# Mutating a minibinder against a PqqD family protein

The target is a PqqD family protein from Bacillaceae.

Target sequence: MKIIRNQETATTVLENECIVLNLDNGQYFGLEGALKELWIEIENERKDKKDILIKWQSAFDQTEEELSAILNEAIQELTHHKLIKIEDKS

Starting binder sequence: HKKRLRVRLYGFEVTMTKKGGIITLSVKVTDDGEEYEGSVTVAEEDVDEFVEELEEELEEEEVEDEMERKFLRAVIAAFNTRDELLALQQ

Modelled complex:
Amino acid sequence: MKIIRNQETATTVLENECIVLNLDNGQYFGLEGALKELWIEIENERKDKKDILIKWQSAFDQTEEELSAILNEAIQELTHHKLIKIEDKS
Amino acid sequence: HKKRLRVRLYGFEVTMTKKGGIITLSVKVTDDGEEYEGSVTVAEEDVDEFVEELEEELEEEEVEDEMERKFLRAVIAAFNTRDELLALQQ
């Protein structure tokens, strides 16, 4: 599973959050915590979900099970607001 | 010392108008049932300086209220993406 930013977005990076404008509907979202971490992770290129989870296991004080659930929730939130796309590689 | 991740999202509503070289920006931030709103009026030629002053206020911790800090960050983000926002609202 590859995760990529929707190209129709504009980002402002701040100290503890990213604020993202959805260019399709004009809505602004403040991304904190796991949402910010995921958003930054996919800034320059699409990323495999497994690679993100591995990085988070070394960076954050939570179990693999907890981080996997958090990453899934973060993906669901960003997809719901059309800030990311899910891509299968063939 | 590692920190713990959680999913945190907030949104804000923005209205930006430009008339006669003057930008009027109205912002309403909503986070977990709390709201904070206000407006600013800035000459277009002064926007960059105005944003720099806001960034300094946040960095120097002159504003302590969390919702007011989120409002100021939303103002910064709106001005950072003003060309995109104005295009969407016209």

All structures and binding effects here are computed, and would need experiments to confirm them.

## The binder's N-terminal loop, first strand and second helix

Introduced into the starting binder, our first reference, K2E/L9S leaves predicted affinity about the same. Binder K2 lies against target A59, F60 and D61, whereas E2 only grazes D61. In the strand, S9 trades leucine's contacts with target F29, L35 and H81 for a hydrogen bond to E77, which may offset the loss. Only an improved mutant replaces the reference, so this one is set aside.

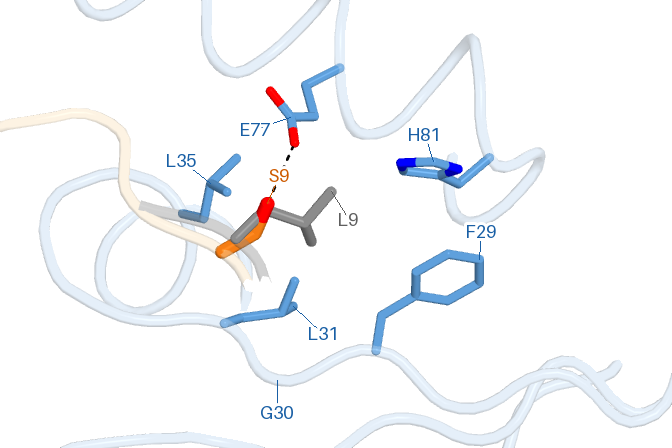
L9S near target F29, L35, E77 and H81, with the old side chain gray, the new one orange and target residues blue. Here and below, any dashes link polar atoms that lie close in one sampled model; the text goes by what most predictions agree on, which may be fewer bonds.

Modeling suggests that the binder retains its affinity with R6K/N80H. Loop position 6 bonds to target A34 through the backbone, which lysine also does. In the helix, H80 keeps asparagine's hydrogen bond to target T12.

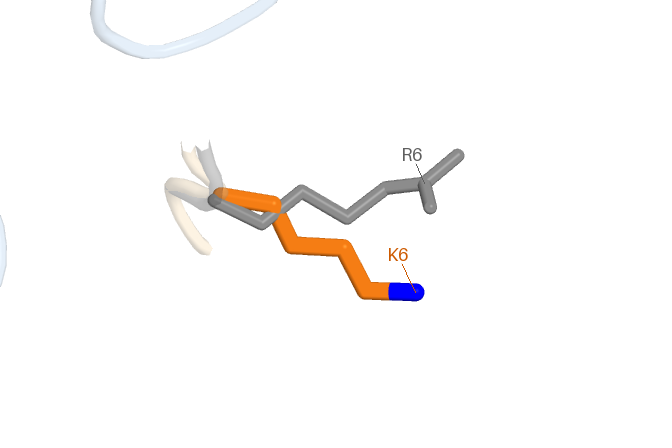
R6K in the binder's loop, with no target residue close enough to draw.

With L5F, the binder is expected to bind about as strongly as the reference. Binder L5 sits among target A34, W56, F60 and I70, a hydrophobic pocket, and the larger ring also reaches E37 and L67. Backbone hydrogen bonds to target D61 and Q62 disappear, perhaps cancelling the benefit.

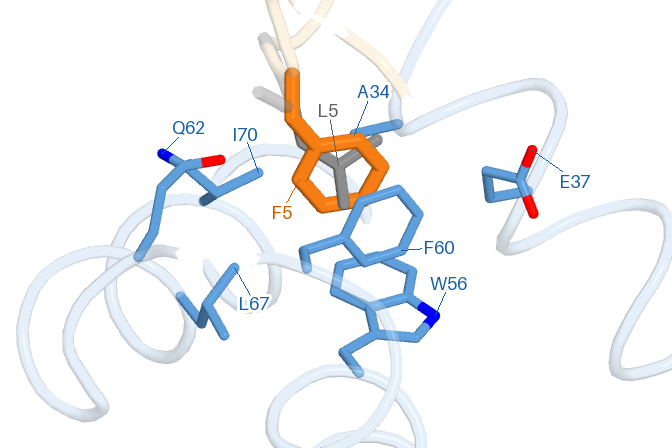
L5F among target A34, E37, W56, F60, L67 and I70.

The L85I/L88G mutant is predicted to bind far less tightly. Binder I85 still touches target Y28, but G88 has no side chain to cover target L21 and L23, and binder N80 loses its hydrogen bond to target T12. Lost hydrophobic contact and glycine's poor fit to helices are plausible causes, though neither mutation is tested alone.

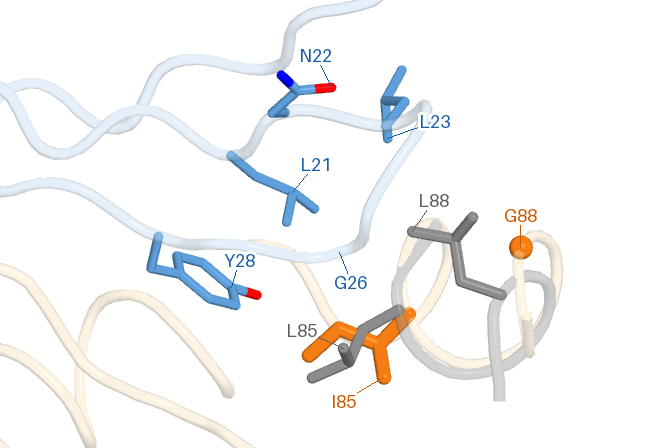
L85I/L88G beside target L21, L23 and Y28.

## Hydrophobic contacts along the first strand and nearby

V7P lowers the binder's computed affinity. At the start of the strand, V7 rests on target L35, E73 and A74, while P7 meets I70 and E73. Proline restricts the backbone, and in this setting it may be unable to settle against target L35 and A74.

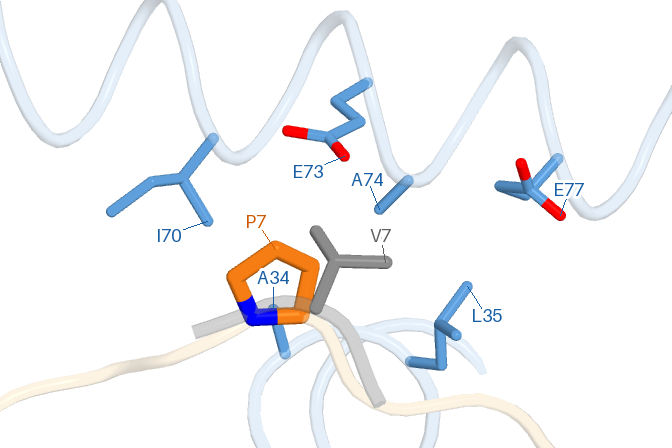
V7P near target L35, I70, E73 and A74.

Modeling suggests that the binder gains affinity with L5F/F12I, which becomes the reference. Binder F5 again fills the pocket by target W56 and F60, now touching G33 too. Binder I12 keeps the contacts with target I19 and Y28 but loses the backbone hydrogen bond to Y28. Since L5F alone is neutral, the gain seems to need F12I, by itself or in combination; the contacts do not show why.

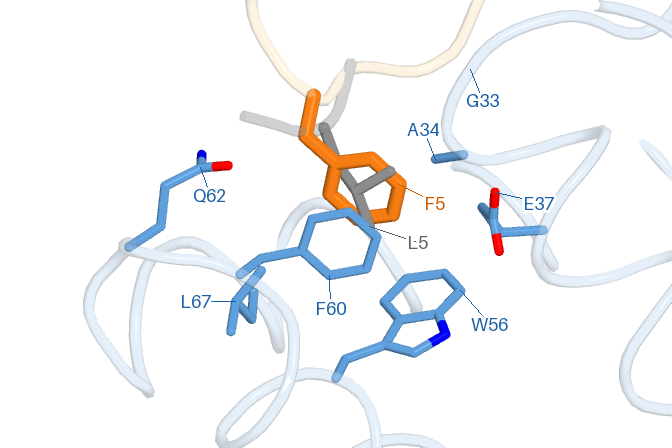
L5F among target G33, A34, E37, W56, F60 and L67.

If this reference receives F5N/V7L, it is expected to bind less strongly. Binder L7 touches the same residues as valine. The small, polar N5 hydrogen-bonds to the backbone of target A34 but no longer reaches L67 or I70, so an underfilled pocket is a likely contributor.

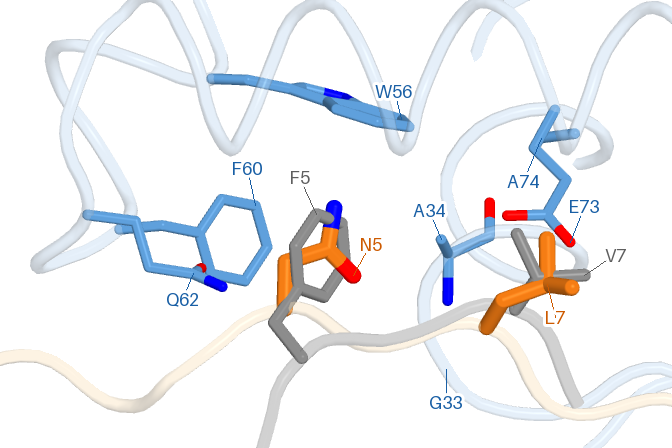
F5N/V7L near target A34, W56, F60, E73 and A74.

The V7F/T81L mutant binds far less tightly in the prediction. Binder F7 spreads onto target A34, I70 and E77, while binder F5 loses target I70 and binder R8 loses its salt bridge to target E32. In the helix, L81 touches target A10 and Y28 but cannot make threonine's hydrogen bond to Y28. Crowding, the missing bond or both could be responsible.

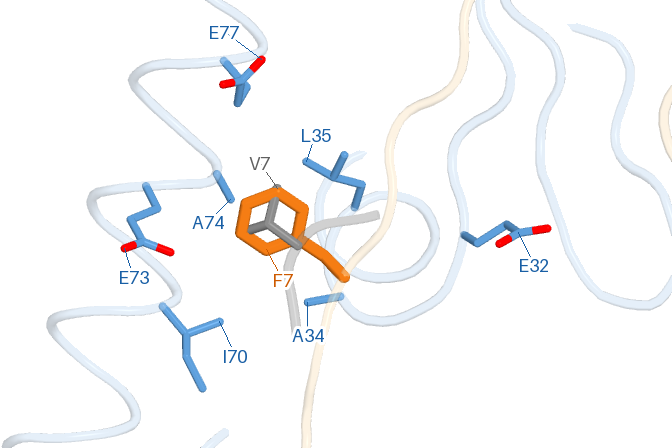
V7F among target A34, L35, I70, E73, A74 and E77.

Introduced into the L5F/F12I reference, V7P conserves predicted affinity and is not kept. This time P7 holds valine's contacts with target L35, E73 and A74, and adds A34. That may explain why it is tolerated here but costly in the starting binder: a mutation's effect depends on its background.

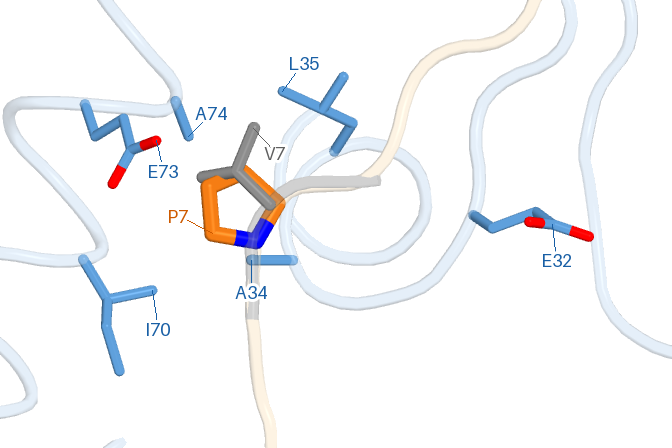
V7P near target A34, L35, E73 and A74.

Modeling suggests a large loss of affinity with V14I/A77L. Binder I14 touches target Y28 as valine does. In the helix, A77 fits against target T12 and I19, whereas L77 meets I19 and Y28, and binder N80 loses its hydrogen bond to target T12. Leucine may be too bulky to let the helix sit close.

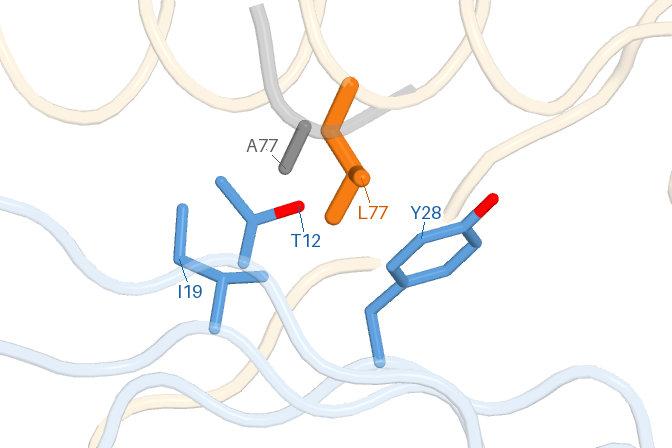
A77L beside target T12, I19 and Y28.

## Around the target's glutamates

With V7L/L9R, the binder is expected to bind far less strongly. Binder L7 again keeps valine's partners. Binder R9 forms a salt bridge with target E77 and a hydrogen bond to H81, but gives up leucine's contact with F29. Serine is tolerated here in the earlier K2E/L9S mutant, so the trouble may be a long, charged side chain in a partly hydrophobic site, more than the absence of leucine.

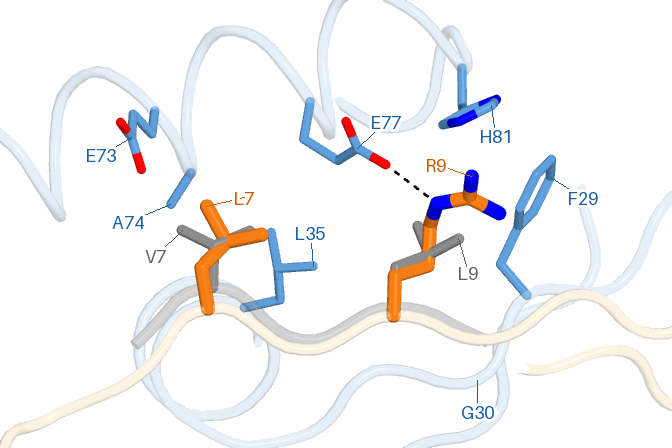
V7L/L9R near target F29, L35, E73, E77 and H81.

The Y10S mutant is predicted to bind about as tightly as the reference. Serine loses tyrosine's hydrogen bond to target E17 and its contact with E32, but keeps the backbone hydrogen bond to G30. Strand pairing seems to matter more here than the ring.

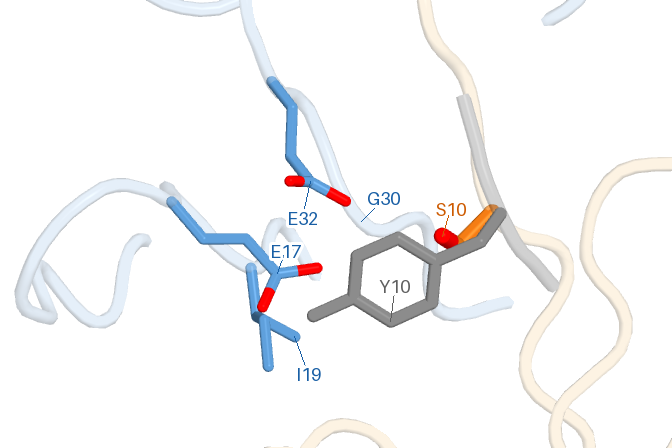
Y10S near target E17, G30 and E32.

V7E/R8K reduces the binder's computed affinity. Binder E7 leaves target L35 and A74 and brings a negative charge close to E73. Binder K8 keeps the backbone bond to target E32 but lacks arginine's salt bridge. Either change could hurt on this acidic surface.

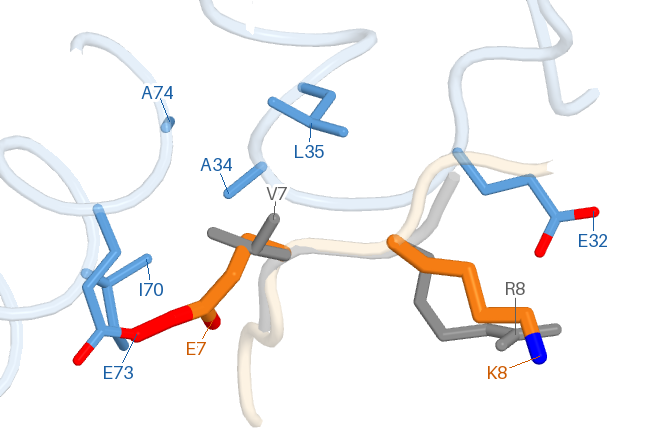
V7E/R8K near target E32, L35, E73 and A74.

Modeling suggests that affinity falls sharply with V7D/K70Y. Binder D7 also puts a carboxylate near target E73, and binder R6 loses its backbone bond to target A34. In the helix, Y70 replaces a salt bridge to target E32 with a hydrogen bond. Repulsion at position 7 would fit both acidic mutants, though neither isolates it.

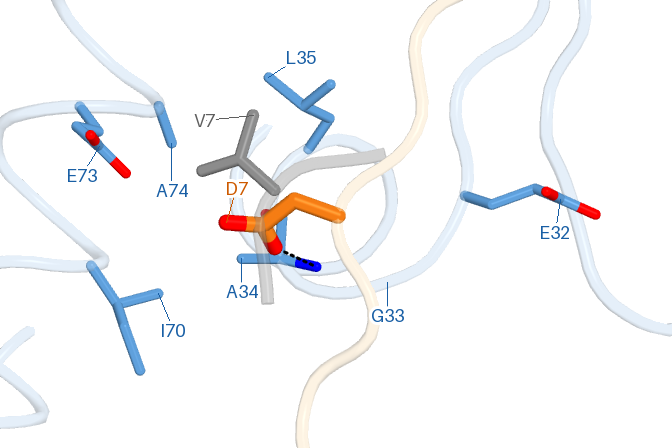
V7D near target A34, L35 and E73.

If the binder carries R8F/E84D, it is expected to bind about as strongly as the reference. Binder F8 keeps the backbone bond to target E32 and lies against that residue, suggesting that arginine's salt bridge is dispensable. Binder D84 touches target L23 as glutamate does.

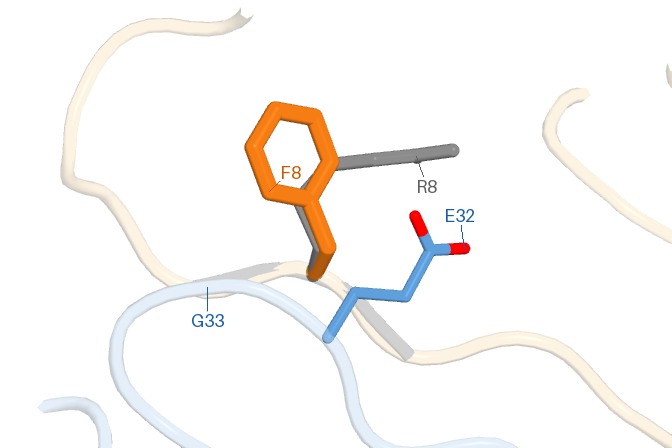
R8F beside target E32 and G33.

## The middle of the second helix and the start of the strand

The R73S mutant is predicted to bind more tightly, and joins L5F/F12I in the reference. Binder R73 touches target L14 and forms a salt bridge with E17, while serine only brushes this patch. Contacts also shift farther away: binder R6 gains a backbone bond to target L35, and binder R8 loses its own to target E32. These changes do not readily explain the gain.

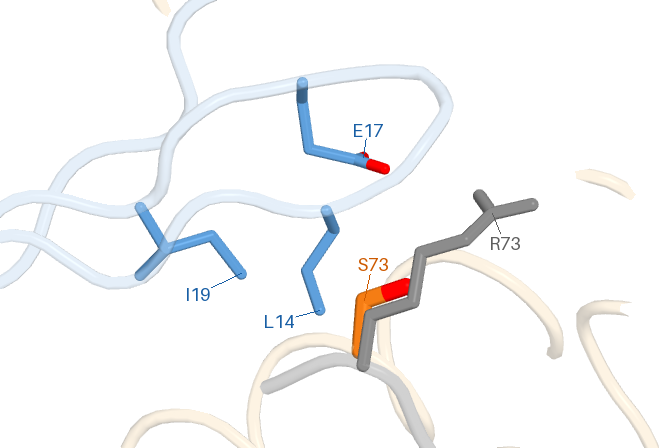
R73S near target L14, E17 and I19.

Introduced into this reference, S73H/A77W greatly reduces predicted affinity. The mutant cannot be placed reliably on the target, so there are no new contacts to interpret. Tryptophan may not fit where alanine meets target T12 and I19, in line with the A77L-containing mutant, but binder H73 could contribute too.

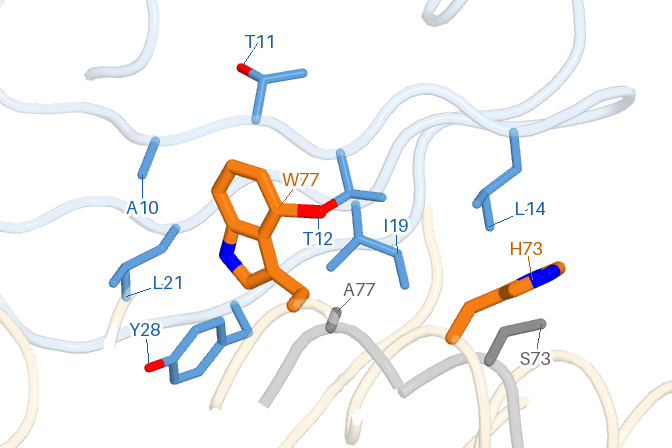
S73H/A77W with target T12, L14, I19 and Y28.

Modeling suggests that the binder gains affinity with V7P/R8Y, and both mutations are kept. In the R73S reference, binder V7 touches target I70, E73 and A74, and binder R8 pairs with target E73. Now P7 trades target I70 for A34 and L35, Y8 lies against target E32 and restores the backbone bond, and binder R6 takes over the salt bridge to target E73. The pair may seat the strand better, though neither mutation can be credited alone.

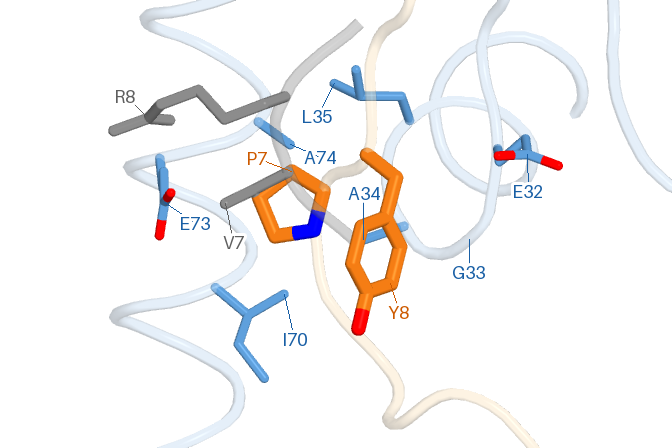
V7P/R8Y near target E32, A34, L35, E73 and A74.

## The whole interface

The best design carries L5F/V7P/R8Y/F12I/R73S and is predicted to bind far better than the starting binder.

Final binder sequence: HKKRFRPYLYGIEVTMTKKGGIITLSVKVTDDGEEYEGSVTVAEEDVDEFVEELEEELEEEEVEDEMERKFLSAVIAAFNTRDELLALQQ

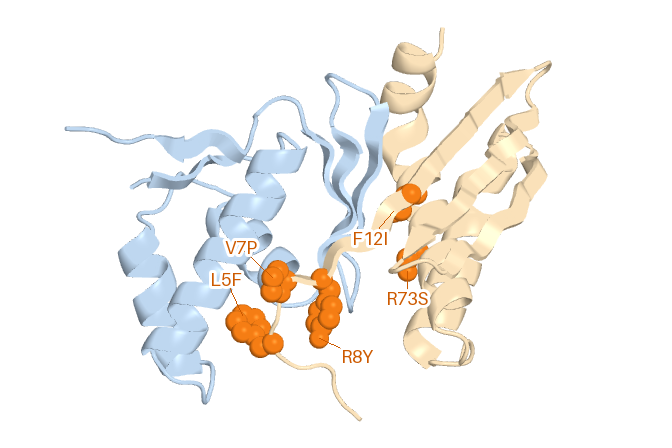
The final complex, with the target pale blue, the binder pale orange and side chains that differ from the start as orange spheres.

The predictions favor a binder whose backbone pairs with target A34, E32 and G30 through positions 6, 8 and 10, where the side chains can vary. Between them they favor hydrophobic residues: phenylalanine or leucine at 5 for the pocket by target W56 and F60, compact valine or, in a suitable background, proline at 7, and isoleucine at 12 against target I19 and Y28. Leucine suits position 9, although serine appears tolerable.

Along the second helix, they favor serine at 73, alanine at 77, hydrogen-bonding residues at 80 and 81 for target T12 and Y28, and leucines at 85 and 88.

Judging from double mutants, the changes to avoid are a small polar residue at 5, an acidic or large aromatic one at 7, arginine at 9, bulk at 77, a nonpolar residue at 81 and glycine at 88.